# Nanobody mutations against a bacterial BON domain-containing protein

The target is a bacterial BON domain-containing protein.

Target sequence: MMRTDAELKADLMERIDSLPSINKADIEVFVDHGEVTLNGHVDTYQTRFQVERTARRVQGMRALQIKIKPTETIHKRGSR

Starting nanobody, numbered sequentially along the chain: QVQLVESGGGSVQAGGSLRLSCAASGSIPSLIMMGWYRQAPGKQRELVAAISLSGSPVYADFVKGRFTISRDNAKNTVYLQMNSLKPEDTAVYYCKAGPPSPDDPGLLDKYWGQGTQVTVSS

In silico complex, binder last:
């Protein structure tokens, strides 16, 4: 069975919204002809990792692009 | 255990309206997504509309502009307002909902209603 863009979007929204740390996130799901883009902000790199990992489990995507930015600062990189 | 009970189905003439309701009962965990699927004779089950806990909707392309999904989180109830109905909307409409799975939070335990018949005559 082929999955529609709406079915992919609903599945992604269900999985992302079920994550324990997602209440501090602002994530938008875009799907166009099976190509998925996740935009937005999360509080930590760990949360970004969980979203990406969860999204990759969805069957039927033609492509997945993660444009999620953590607000957590990595200051030790570059001598700070 | 969760039970989903659909109501509001029936027969209408083309161009008519129906409002479907689905109420969750039992020992209810947080229902993250709630939605409606339909299956017509000889066709595969397909998503009609879904709505997140925060109220963000998703609609199938064939539905855009004619149906509106909404939910009342206090009542654990999802609604589908169906306007401008067409004979091709004739199907059994199933409610679907689920909480996060206890074993894998990235997956949902899915509950399905028994379905409610919608028949649209030309």
């Amino acid at each position: 069975m082929m999955r529609t863009d709406a079915e992919l979007k609903a599945d992604l929204m269900e999985r992302i919204d079920s994550l324990p740390s997602i209440n501090k996130a602002d994530i938008e799901v875009f799907v166009d002809h099976g190509e998925v883009t996740l935009n937005g902000h999360v509080d930590t790199y760990q949360t970004r990792f969980q979203v990406e990992r969860t999204a990759r489990r969805v069957q039927g995507m033609r492509a997945l692009q993660i444009k999620i930015k953590p607000t957590e600062t990595i200051h030790k990189r570059g001598s700070r | 255990q969760v039970q989903l009970v659909e109501s509001g189905g029936g027969s209408v003439q083309a161009g008519g309206s129906l409002r479907l309701s689905c109420a969750a009962s039992g020992s209810i965990p947080s229902l993250i997504m709630m939605g409606w699927y339909r299956q017509a004779p000889g066709k595969q089950r397909e998503l009609v509309a879904a709505i997140s806990l925060s109220g963000s909707p998703v609609y199938a392309d064939f539905v855009k502009g004619r149906f509106t999904i909404s939910r009342d989180n206090a009542k654990n109830t999802v609604y589908l307002q169906m306007n401008s109905l067409k004979p091709e909307d004739t199907a059994v409409y199933y409610c679907k909902a689920g909480p996060p799975s206890p074993d894998d939070p990235g997956l949902l335990d899915k509950y399905w209603g028994q379905g409610t018949q919608v028949t649209v005559s030309s």

All structures and binding effects here are computed, and none has been tested experimentally.

## 1. D to M at position 104

For this variant, binding to the target probably deteriorates relative to the starting nanobody, which stays the template, the best design so far. In CDR3, D104 has no stable target contact. The methionine only grazes target R15 and the pose shifts, so the added hydrophobic surface seems to find little to bury against.

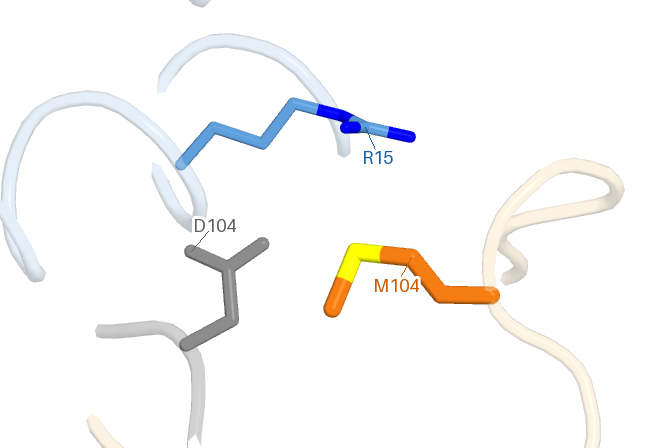
D to M at position 104, with the old binder overlaid on the new pose, the old side chain gray, the new one orange and target R15 blue. Dashes in these pictures mark polar contacts in a single prediction; a bond that most other predictions lack is treated as absent in the text.

## 2. D to G at position 103

The predicted binding outcome, compared with the template, is a gain. Neither aspartate nor glycine makes a lasting target contact from this CDR3 position, so the contacts do not explain the result. Removing a charge or freeing the backbone may help the loop settle. G103 enters the template.

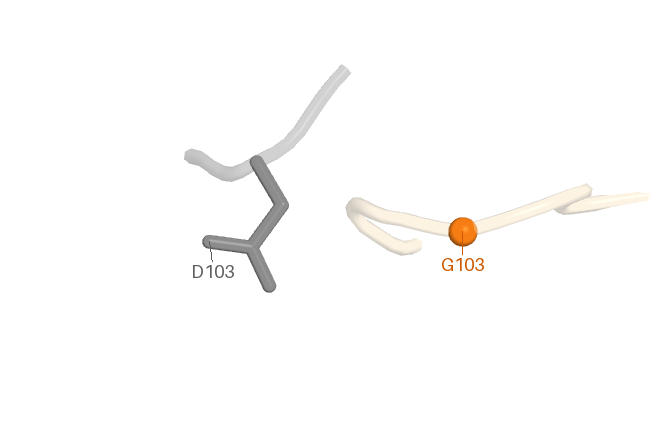
D to G at position 103, with the old binder overlaid on the new pose and no target residue close enough to draw.

## 3. S to T at position 56, P to L at position 100

This pair on the target: a large predicted impairment. In the template, CDR2 residue S56 brushes target M13, while CDR3 residue P100 has no consistent contact. The variant cannot be placed reliably on the target. A branched threonine could crowd M13, or losing proline could loosen CDR3, but the effects are not separated. Both mutations are dropped.

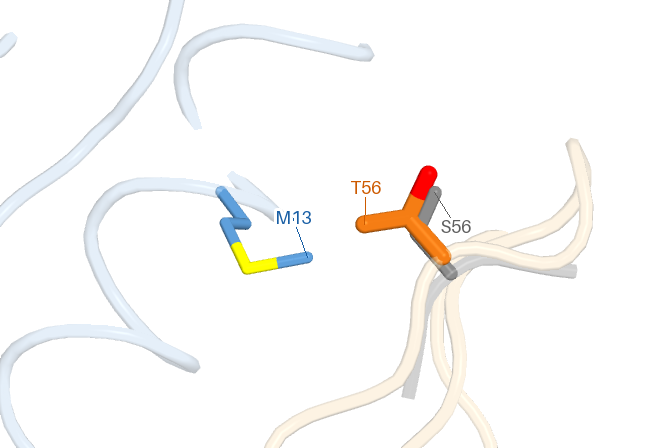
S to T at position 56, shown with target M13.

## 4. M to L at position 33

With leucine here, modeled binding deteriorates sharply. M33 in CDR1 rests against A10, M13 and E14 of the target helix, whereas the variant has no dependable pose. The flexible, unbranched methionine may fit this surface in a way that leucine, though also hydrophobic, cannot. M33 stays.

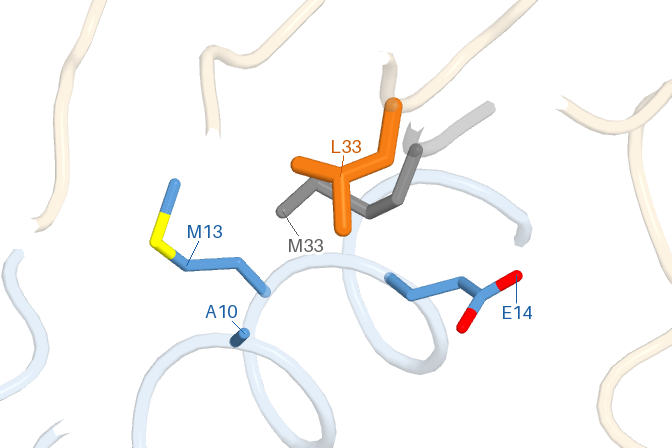
M to L at position 33, shown with target A10, M13 and E14.

## 5. S to R at position 52

Against the template, the computed binding outcome is a gain. S52 in CDR2 only just reaches target M13 and D17. Arginine lies against M13, forms a salt bridge with D17 and hydrogen bonds to the backbone of target I27. Its long aliphatic stem and positive tip appear to suit this mixed hydrophobic and acidic patch, outweighing the lost packing between binder I32 and target E14. R52 joins G103 in the template.

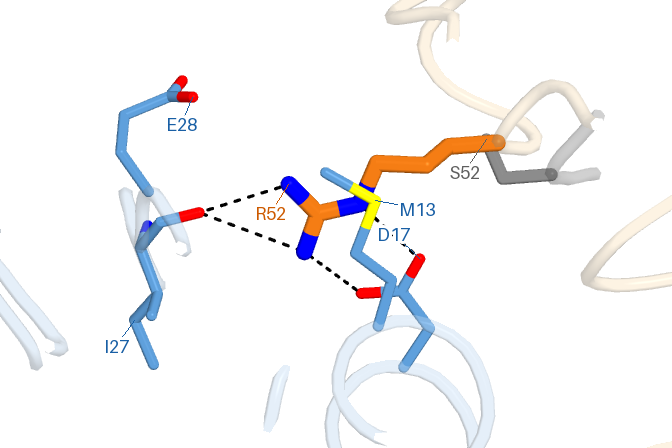
S to R at position 52, shown with target M13, D17, I27 and E28.

## 6. R to L at position 52, Y to L at position 59

These CDR2 mutations on the target: a severe predicted impairment. L52 sits against target M13, E14 and D17 but cannot supply the salt bridge or hydrogen bond. Position 59 skims target A6 with either side chain.

Elsewhere, binder I32 trades target D17 for E14, binder V58 gains target A10, and binder M33 loses target M13. The missing polar bonds are a plausible cause, though L59 may contribute. The template is unchanged.

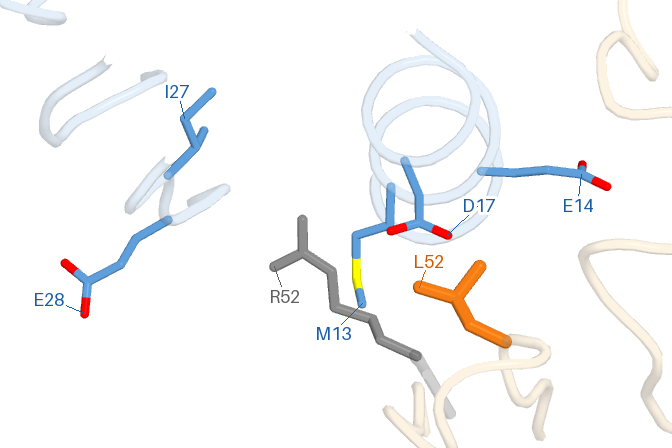
R to L at position 52, shown with target M13, E14, D17, I27 and E28.

## 7. R to S at position 52, P to D at position 102

For this double variant, binding is expected to deteriorate greatly. S52 returns to glancing contact with target M13 and D17. In CDR3, P102 leans on target S18, whereas D102 finds no steady partner, and the pose moves. Design 5 already favors arginine over serine, and the aspartate may add to that cost. Neither mutation is kept.

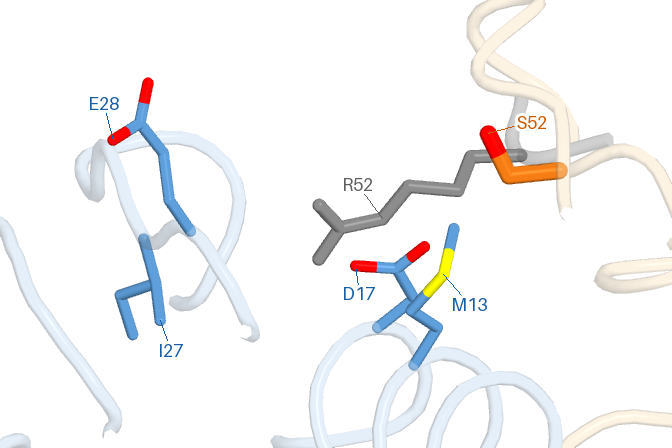
R to S at position 52, shown with target M13, D17, I27 and E28.

## 8. R to G at position 52

The predicted outcome relative to the template is a heavy loss of binding. Glycine removes the side chain that engages target M13, D17 and I27, and no trustworthy pose emerges. As a single mutation, it supports the inference that arginine anchors CDR2. R52 is retained.

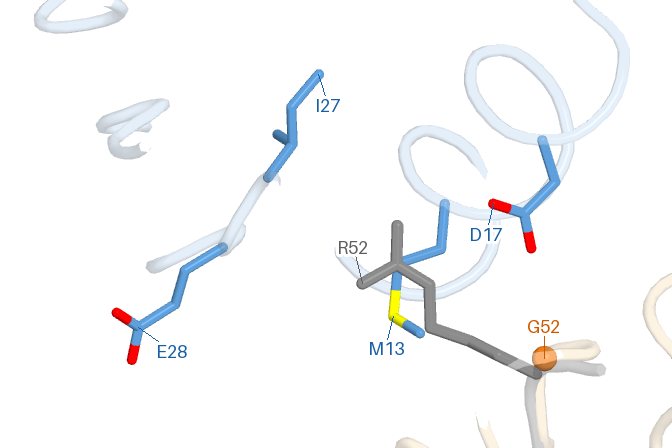
R to G at position 52, shown with target M13, D17, I27 and E28.

## 9. I to F at position 32, P to F at position 105

Two phenylalanines on the target: probable impairment. In CDR1, F32 keeps the isoleucine's contact with target D17 and adds S18. In CDR3, the packing of P105 against target R15 gives way to light touches on R3, D11 and R15. Binder K96 also gains a salt bridge to target E14. The additions may not make up for the proline's fit, but neither mutation is tested alone. The template stands.

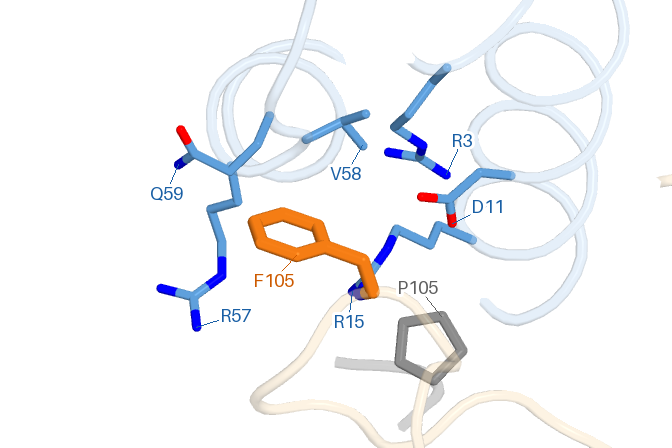
P to F at position 105, with the old binder overlaid on the new pose and target residues including R3, D11 and R15.

## 10. P to W at position 102

For the tryptophan variant, computed binding deteriorates markedly. The CDR3 contact between P102 and target S18 disappears, and W102 makes no stable replacement, although framework Q44 picks up target M1. Aspartate also loses this contact in design 7, suggesting that proline's compact ring or backbone constraint matters. P102 stays.

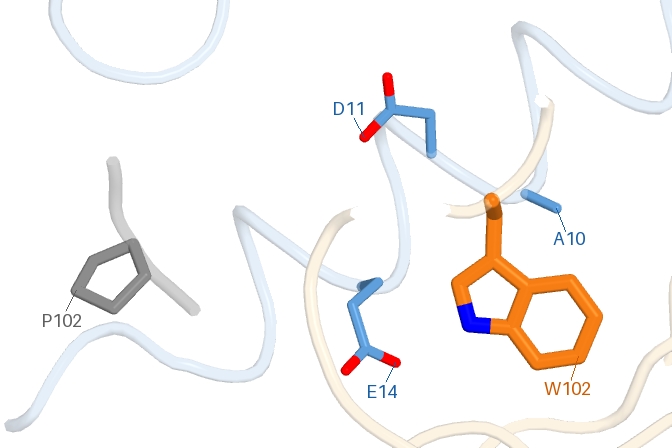
P to W at position 102, shown with target A10, D11 and E14 and the old binder overlaid on the new pose.

## 11. A to Y at position 50

With the template as the comparison, the modeled binding outcome is a large loss. A50 in CDR2 lightly touches target A10, and the tyrosine variant has no reliable placement. An aromatic ring may need more room than exists beside the helix. The mutation is discarded.

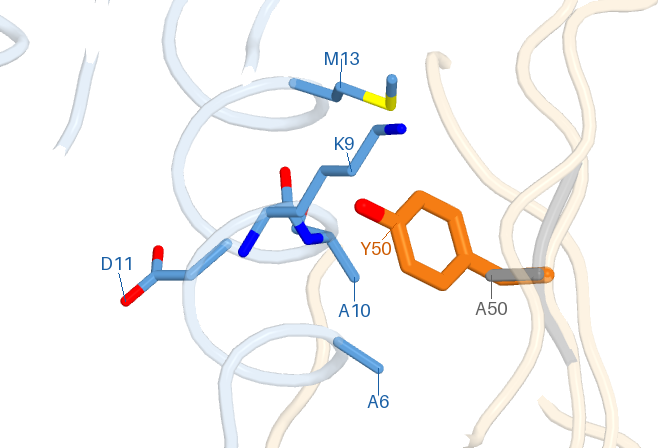
A to Y at position 50, with the variant overlaid on the template's pose beside target A6, K9, A10, D11 and M13.

## 12. A to R at position 50

Arginine at this position: a major predicted impairment. The faint contact of A50 with target A10 again gives way to an uncertain pose. Two large side chains of different chemistry fare alike, which points to limited space as the likely cause. The template keeps alanine.

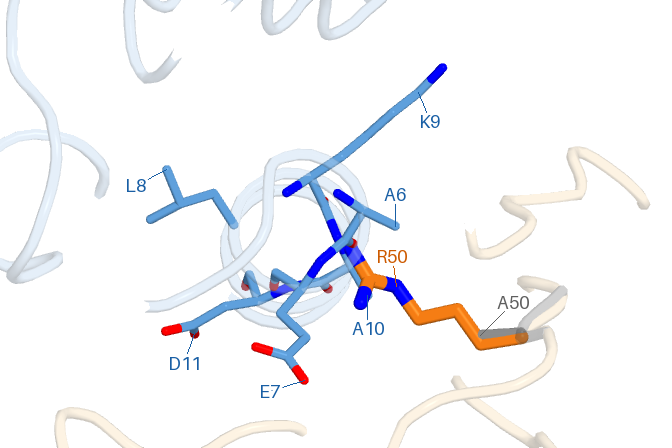
A to R at position 50, with the variant overlaid on the template's pose beside target A6 through D11.

## 13. P to G at position 100

For the glycine variant, binding probably deteriorates. In the current template, P100 of CDR3 nestles against target S18, which G100 hardly reaches. Removing the ring plausibly costs both contact surface and loop rigidity. P100 remains.

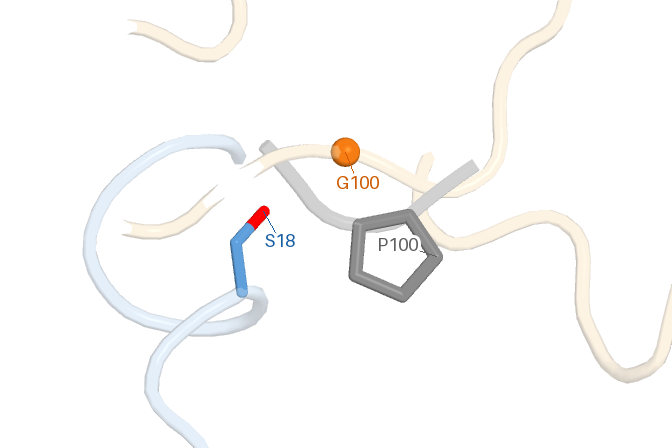
P to G at position 100, shown with target S18.

## 14. V to Y at position 58, Y to E at position 59

The expected binding outcome for this pair is a steep loss from the template. In CDR2, V58 fits against target A6, K9 and M13, and Y59 grazes A6. The variant yields no credible pose. Tyrosine may overfill the valine's space, or glutamate may be unwelcome near the acidic start of the target helix. Neither effect is isolated, and both mutations are dropped.

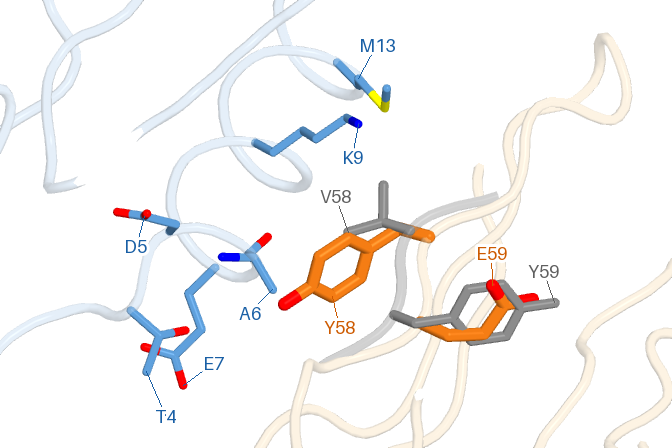
V to Y at position 58 and Y to E at position 59, overlaid on the template's pose with target residues including A6, K9 and M13.

## 15. P to S at position 29, I to V at position 32

These CDR1 mutations on the target: probable improvement. Position 29 has no lasting target contact before or after, and V32 meets target D17 as isoleucine does. The contacts leave the gain unexplained, and it cannot be assigned to either mutation. Both enter the template.

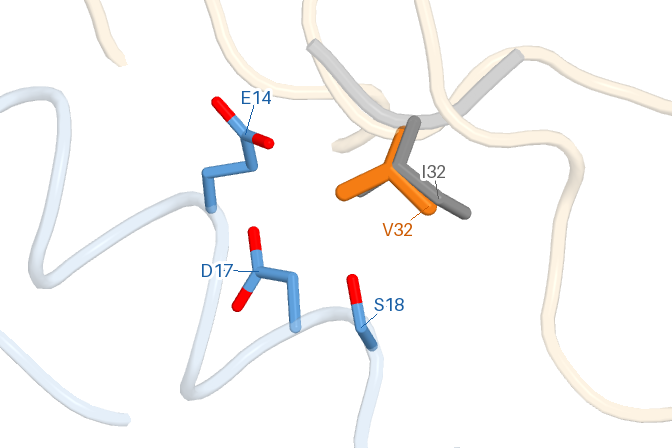
I to V at position 32, shown with target E14, D17 and S18.

## 16. V to S at position 32, R to Y at position 52

For this variant, predicted binding deteriorates severely. Binder V32 and R52 both engage target D17, and R52 also holds target M13 and I27. With serine and tyrosine, the pose becomes unreliable. Losing arginine's charge fits the earlier results at position 52, though the smaller, polar S32 may also hurt. The template is kept.

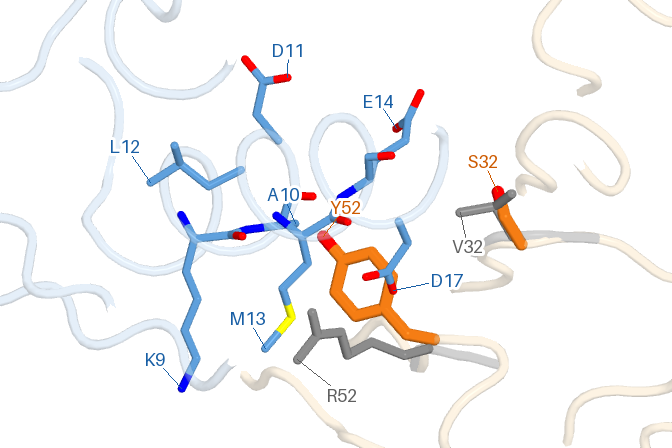
R to Y at position 52 and V to S at position 32, overlaid on the template's pose with target residues including M13, E14 and D17.

## 17. M to L at position 34

Compared with the template, the computed binding outcome is a large loss. Neither side chain at this CDR1 position steadily contacts the target, yet the salt bridge to target E14 passes from binder K110 to K96. Position 34 usually faces the nanobody core, so leucine may act indirectly by altering support for the loops. M34 stays.

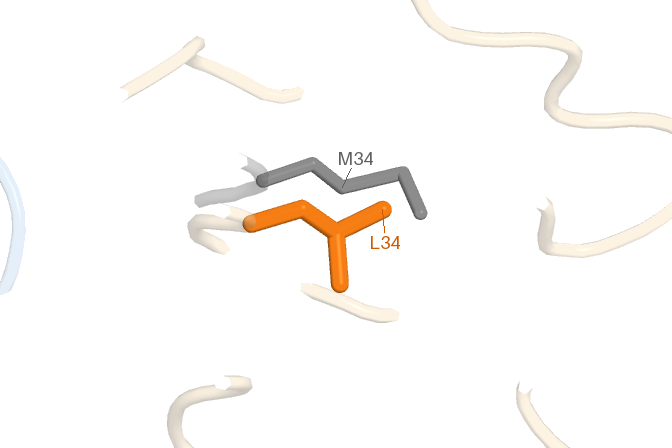
M to L at position 34, with no target residue close enough to draw.

## The resulting design

Design 15 is the best overall, carrying P to S at position 29, I to V at position 32, S to R at position 52 and D to G at position 103. Its predicted binding is far better than that of the starting nanobody, and its interface is modeled with moderate confidence.

Final sequence: QVQLVESGGGSVQAGGSLRLSCAASGSISSLVMMGWYRQAPGKQRELVAAIRLSGSPVYADFVKGRFTISRDNAKNTVYLQMNSLKPEDTAVYYCKAGPPSPGDPGLLDKYWGQGTQVTVSS

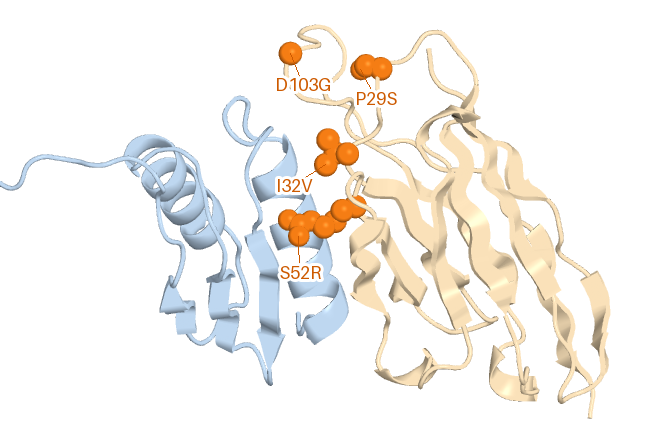
The final complex, with the target pale blue, the binder pale orange and the side chains that differ from the start as orange spheres.

## What this target wants from a binder

The predictions favor modestly sized nonpolar side chains along the target helix, with positive charges meeting its acidic residues. Binder L47 covers target A6 and E7, binder V58 covers target A6, K9 and A10, and binder M33 spans target A10, M13 and E14. Binder V32 rests on target D17, and binder P99 on target E14.

Arginine at position 52 is the best-supported choice, combining packing on target M13, a salt bridge to D17 and a hydrogen bond to the I27 backbone. Binder K110 supplies the salt bridge to target E14, though it is never mutated directly.

In the binder, the models also favor methionine at 33 and 34, a small residue at 50, proline at 100 and 102, and glycine over aspartate at 103. They disfavor replacing R52, adding bulk at 50, or treating leucine as interchangeable with methionine. Every design that introduces an aromatic ring is predicted to bind worse, although several carry a second mutation that may share the blame.